Minibinder variants against a DUF995 domain-containing protein

Target, from Pseudaestuariivita atlantica: MVLGAATAFADPKPKNAKITDSQTVANFYAGTSRIWTGCKGGVYFGGGFEATAYCNKQGPAVAVGKWSVKKGVICSNLTWFWKEGSGVGSKPGDRPNCIAHVTDAEGNIWRRWNDDTDWWRLQPIKDDTKAKKGNAFKGKISRMRRKLNV

Starting binder, 65 residues: DVEAFERFLKEFVKENYGDDDEDALRLVKIFVRRYDREYPDSEDPRRPYRQFFPDFIERVEFRRQ

Co-folded model of the target and the binder:
Amino acid sequence: MVLGAATAFADPKPKNAKITDSQTVANFYAGTSRIWTGCKGGVYFGGGFEATAYCNKQGPAVAVGKWSVKKGVICSNLTWFWKEGSGVGSKPGDRPNCIAHVTDAEGNIWRRWNDDTDWWRLQPIKDDTKAKKGNAFKGKISRMRRKLNV
Amino acid sequence: DVEAFERFLKEFVKENYGDDDEDALRLVKIFVRRYDREYPDSEDPRRPYRQFFPDFIERVEFRRQ
């Protein structure tokens, strides 16, 4: 039987969970992309703690910024850019998006978005259809950055 | 224009998750409130969606994985 959707893991914080080691979190995200199907884009956690992103729903937009991990929390802070008439629109990253991680007694890692209350099980990248090794949007990001000189 | 942003997000939810997805519609309300708070004078209606829409997508896709 083919597995169904893996949506059953949004729950309160797991009992007896400990903050996931920051190097473990960094190793999991570094060099990977997270895919956003709703705008045919995603974010890439690059080397040197560089973060880039692409999104295309109301026209293409590209983002550049940084990511970091501290106390099991990965944060990304992105400035978004888009073509606006003959110029470039932008929105600086004034509020980072952060994901907290804890490890339960069985070794499973759980994630929580910003200050939400729900926790979601972290899937290995090979089993996560919304995660990819490498920069899944490298070409689109590079093209947009050249067009916008950013 | 906060009403235009809310309409945009509701249409996006309808197109991608269905108009009966209560969790996604709750997130629309949260992001509309955040938009209204972070643009207290609402003086530049030409750009509101781009600053919040990628964050909305990332958040909705996070819970749907």

The site spanned target strands and their adjoining loops. It offered tryptophans (W36, W80, W82, W113, W120) among charged residues such as K57, K91, R95, R111, D116 and K130. The binder met it mainly through helix 3, with helices 1 and 2 adding contacts. All structures and binding effects described here were computed, and none was measured. Each variant was built from and compared with the reference, the best design up to that point, initially the starting binder.

Variant 1 was F8->L + R50->L. In helix 1, F8 rested against target Q58, while R50 in helix 3 hydrogen-bonded to that residue's backbone and lay against target W82. Computed binding went down sharply, and no reliable pose emerged. Leucine cannot make arginine's side-chain hydrogen bond, a plausible cost, although the loss of the F8 ring may also have mattered.

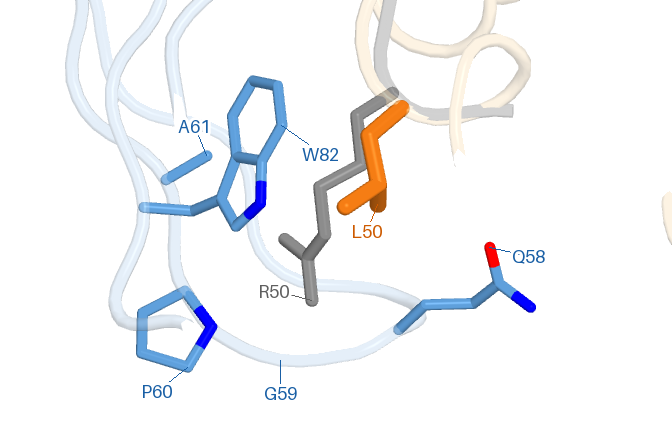
R50->L on the reference pose near target Q58, G59 and W82, with the old side chain gray, the new one orange and target residues blue. The close-ups each come from a single predicted structure, whose polar contacts are dashed; the text follows the consensus of the predictions, so the two can differ.

Variant 2 combined R47->E + R50->L + P54->L. Loop residue R47 had no stable partner, R50 held target Q58 and W82, and P54 in helix 3 sat on target W80. It underperformed badly in silico and could not be placed with confidence. Removal of the R50 hydrogen bond was again a suspect, but the edits could not be separated.

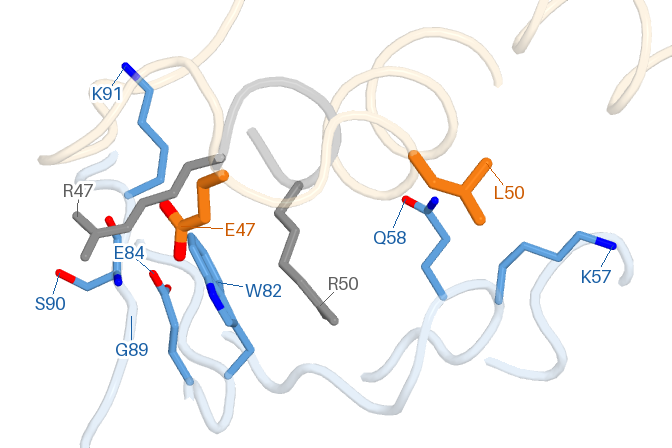
R50->L and R47->E on the reference pose, with target Q58, W82, E84 and K91.

Variant 3, Y49->F + F62->Y, removed one hydroxyl and added another. Loop residue Y49 grazed target Q58, and F62 in helix 3 nestled among target I99, R111, R112, W113 and W120. Computed binding fell steeply, leaving the pose uncertain. The longer tyrosine may have fitted poorly in those close surroundings, though an effect at 49 was not excluded.

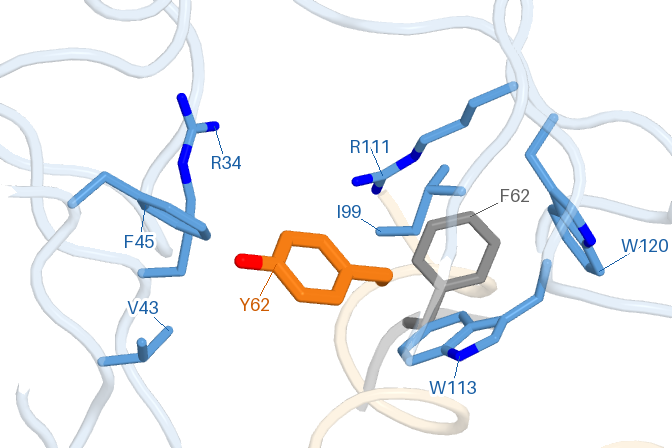
F62->Y among target R34, I99, R111, W113 and W120.

Variant 4 carried E22->P + I30->R + D55->E. Neither E22 nor I30, both in helix 2, touched the target consistently, and D55 in helix 3 hydrogen-bonded to target N97. Computed binding was essentially unchanged, so the reference stayed. P22 made no lasting contact, R30 brushed target D116, and E55 formed a salt bridge with target R95 while binder E38 lost its own. One ion pair may simply have replaced another.

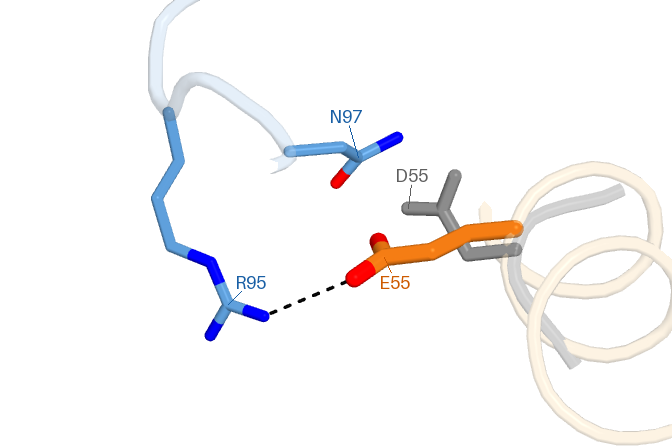
D55->E beside target R95 and N97.

Variant 5 was F8->E + R50->Q + R59->W. F8 and R50 both met target Q58, with R50 also on target W82. R59 in helix 3 lay against target W113 and paired with D116. The result was a large drop in computed binding, with no dependable pose. Tryptophan could not keep the salt bridge, and the other edits probably weakened the hold on the target Q58 loop.

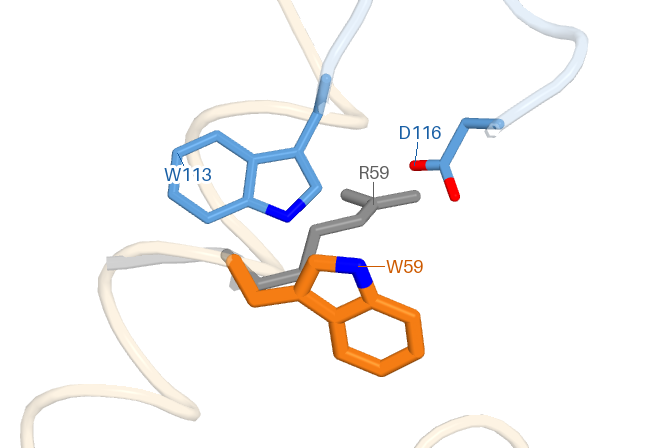
R59->W on the reference pose, with target W113 and D116.

Variant 6 introduced R47->S + Y49->S + E61->M. The two loop residues had little contact with the target. E61 in helix 3 leaned on target W36, hydrogen-bonded to T37 and the G38 backbone, and paired with K130. This variant underperformed by a wide margin in silico, and its placement was unresolved. Methionine lacks the carboxylate behind those polar contacts, which was the likeliest cost.

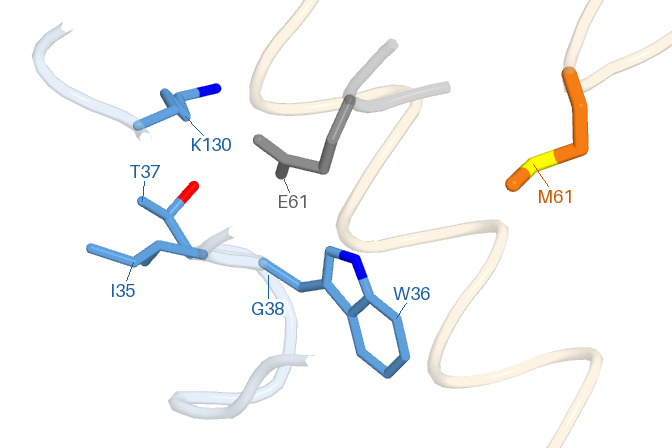
E61->M on the reference pose, with target W36, T37, G38 and K130.

Variant 7 paired F8->Y + R64->N. F8 touched target Q58, and R64, at the end of helix 3, only skimmed target K130. Computed binding went down. Without a trustworthy pose, the contacts offered no explanation.

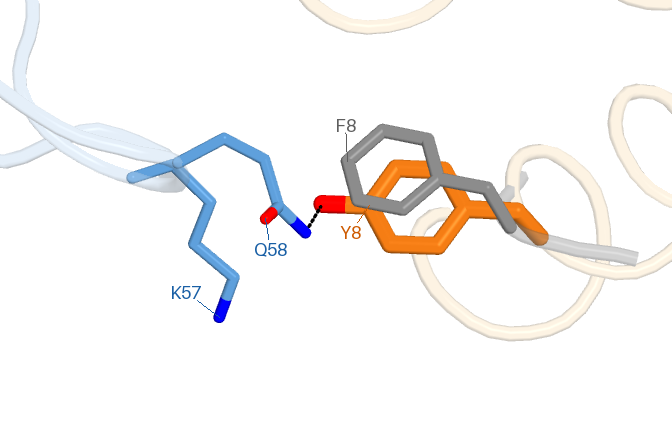
F8->Y beside target K57 and Q58.

Variant 8 made two helix 3 edits, I57->M + R63->D, where I57 had rested on target W36 and R63 on target W120. It underperformed in silico and gave no settled pose. Flexible methionine may have packed less well than branched isoleucine, or aspartate may have been too short to cover the tryptophan.

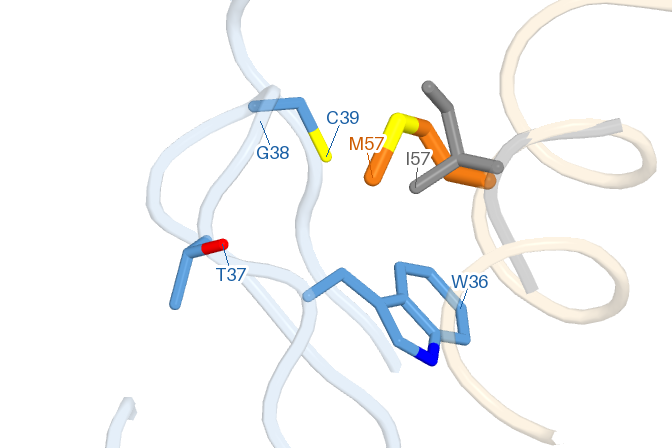
I57->M with target W36, T37, G38 and C39.

Variant 9 was R37->A + E38->D + R63->P. In helix 2, R37 sat near the like charge of target R95, while E38 paired with that arginine close to target D94. R63 lay on target W120. Computed binding dropped heavily, and the binder could not be positioned reliably. Proline may have distorted the end of helix 3, and the shorter acid may have missed target R95.

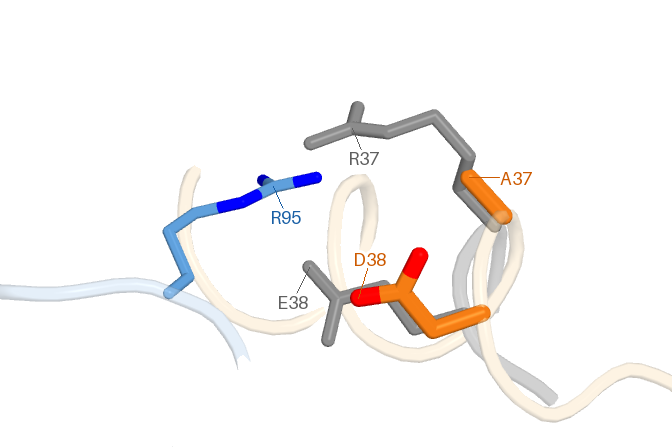
E38->D and R37->A on the reference pose, with target R95.

Variant 10 combined Q51->G + F62->E in helix 3. Q51 had lain against target K91, and F62 among target I99, R111, R112, W113 and W120. Computed binding went up sharply, and this variant became the reference. E62 formed salt bridges with target R34 and R111, and met W113 through packing and a backbone hydrogen bond. G51 only grazed target W80, W82 and K91, while binder F52 reached target K91 and binder P54 reached target C55. A carboxylate plausibly suited the two arginines better than either aromatic ring had, though glycine may have contributed by letting the helix settle closer.

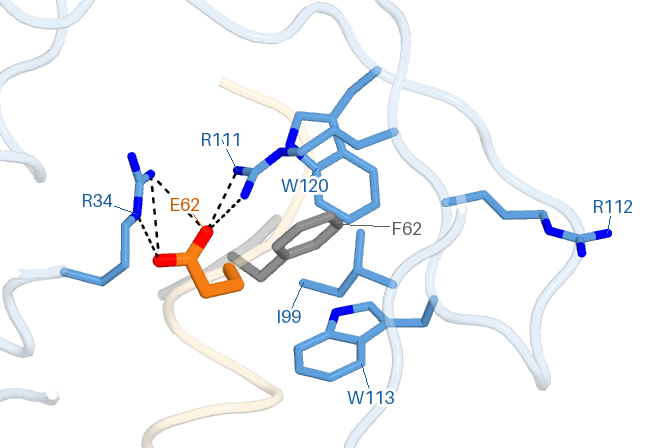
F62->E among target R34, I99, R111 and W113.

Variant 11 added P54->L + D55->E + E58->Q, all in helix 3. In the new reference, P54 touched target C55 and W80, and D55 paired with target K91. E58 contacted target W36, W113 and N97, hydrogen-bonding to the last. The variant strongly outperformed the reference in silico and replaced it. In a shifted pose, L54 lay among target C55, A61, W80 and W82, E55 both paired with and leaned on target K91, and Q58 kept target W36. Binder R59 now hydrogen-bonded to target N97, and binder R26 and L27 reached target D118 and W113, respectively. Leucine probably filled the hydrophobic patch better than proline, although no edit was isolated. P54->L had also appeared in variant 2, where losing R50 may have masked any benefit.

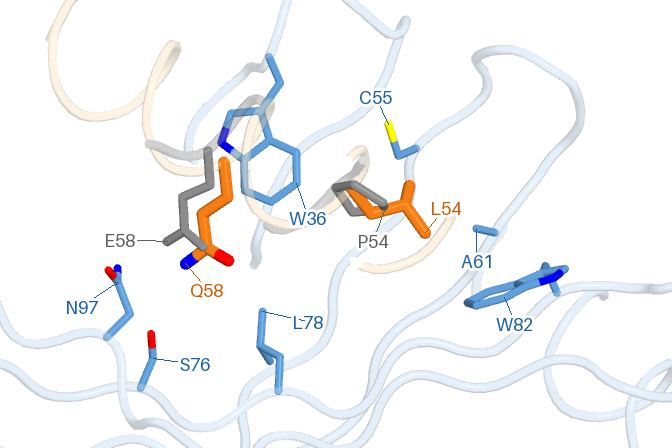
P54->L and E58->Q with target W36, C55, A61, W82 and N97.

Variant 12 was I30->R + R47->E + R50->L. I30 and R47 lacked stable partners, whereas R50 hydrogen-bonded to the backbone of target Q58 and G59 and lay on W82. Computed binding went far down. L50 kept the W82 contact without the hydrogen bonds, and E47 found no partner. R30 paired with target D115, but binder R34 traded that partner for target D94, and binder R26 lost target D118. As in the earlier edits at 50, the missing arginine seemed costly, though the rearranged salt bridges could have shared the blame.

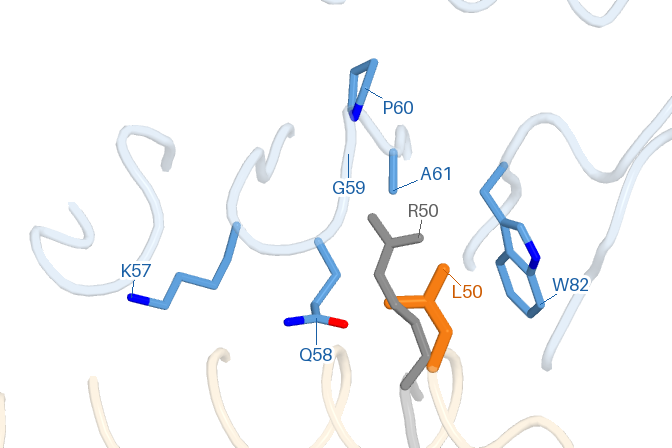
R50->L with target Q58, G59 and W82.

Variant 13 carried E22->P + R63->K. E22 lightly touched target T7 and A8, and R63 rested on target W113 and W120. In silico it underperformed greatly. K63 kept both tryptophans and gained a salt bridge with target D116, while P22 had no lasting contact. Elsewhere, binder L27, R59 and E62 lost contacts with target W113, N97 and I99, respectively. Those losses may have outweighed the new ion pair, but the contacts did not clearly explain so large a drop.

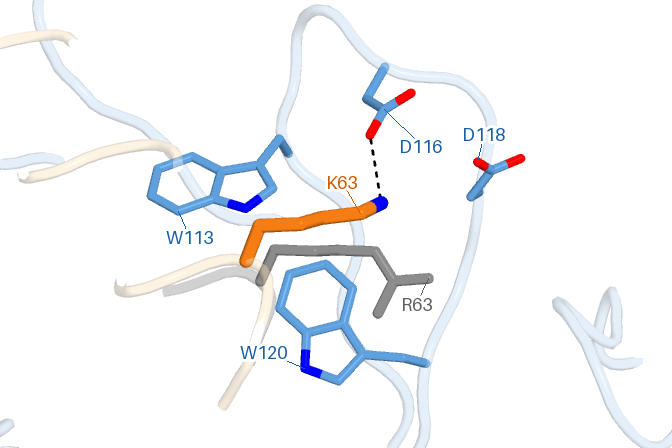
R63->K with target W113, D116, D118 and W120.

Variant 14 introduced G51->N + Q58->M + E62->D. G51 skimmed target W82 and K91, and Q58 sat on target W36. E62 by now touched target I99 and hydrogen-bonded to N97 and W113, with a backbone hydrogen bond to R111. Computed binding fell a long way, and the pose moved. N51 met target K91, M58 kept target W36, and D62 paired with target R34 and R111, much as E62 had in variant 10. Binder R26, L27 and F52 lost their contacts with target D118, W113 and K91, respectively. Added bulk at 51 or shorter reach at 62 may have displaced the binder.

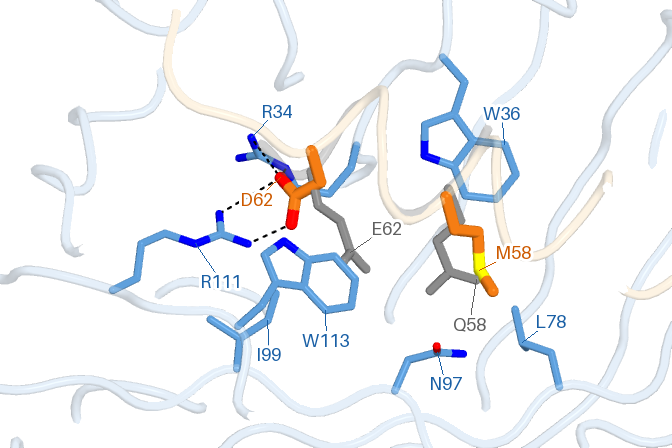
E62->D and Q58->M with target R34, W36, N97, R111 and W113.

Variant 15 was E15->P + E55->R + E61->R. E15 in helix 1 brushed target K57, and E55 paired with target K91. E61 engaged target W36, K130 and the backbone of T37 and G38. A steep fall in computed binding followed, with no credible pose. Both arginines probably put positive charge beside target lysines, and proline may have disturbed helix 1.

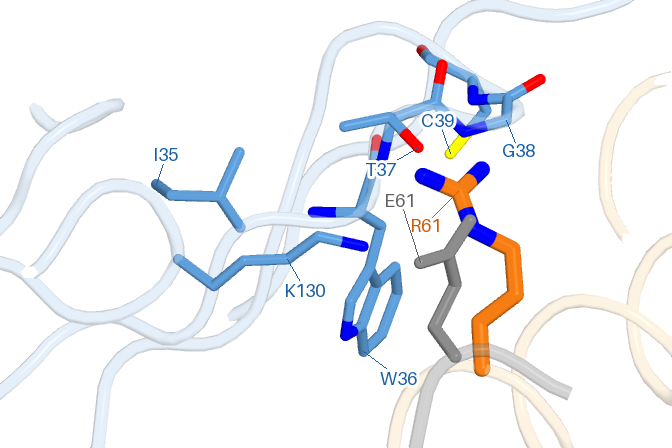
E61->R on the reference pose, with target W36, T37, G38 and K130.

Variant 16 combined E15->W + L54->V + E61->M. E15 grazed target K57, L54 lay among target C55, A61, W80 and W82, and E61 held target W36, T37, G38 and K130. It underperformed severely in silico, and its pose remained undetermined. Methionine again removed the carboxylate at 61, and valine may have underfilled the patch at 54, but the cause was not isolated.

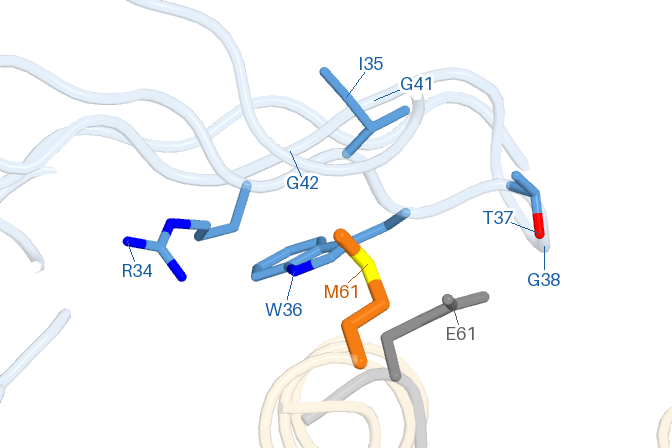
E61->M on the reference pose, with target R34, W36, T37 and G38.

The best design overall was variant 11, which carried Q51->G + P54->L + D55->E + E58->Q + F62->E. It far outperformed the starting binder in silico, and its interface was predicted with confidence.

Final binder: DVEAFERFLKEFVKENYGDDDEDALRLVKIFVRRYDREYPDSEDPRRPYRGFFLEFIQRVEERRQ

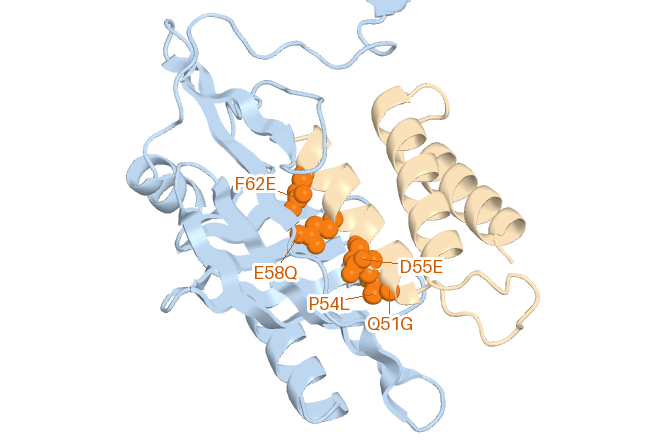
The whole final complex, with the target pale blue, the binder pale orange and side chains that differ from the start as orange spheres.

For this target, the predictions favored an interface carried by binder helix 3. They favored arginine at 50, to bond to the target Q58 and G59 backbone, and leucine at 54, against target W80 and W82. Glutamate was preferred at 61, for target T37, G38 and K130, and at 62, near target N97, R111 and W113. An acid at 55 complemented target K91, alongside glycine at 51 and glutamine at 58. Binder I57, R59 and R63 added packing, supported by F8 and F12 in helix 1 and R26 and L27 in helix 2.

The predictions disfavored variants that replaced binder F8, R50, E61 or R63, reversed the charge at 55, or put tyrosine or aspartate at 62. A new salt bridge did not ensure higher computed binding when other contacts were lost. Every variant carried several edits, so these preferences for single positions remained inferences.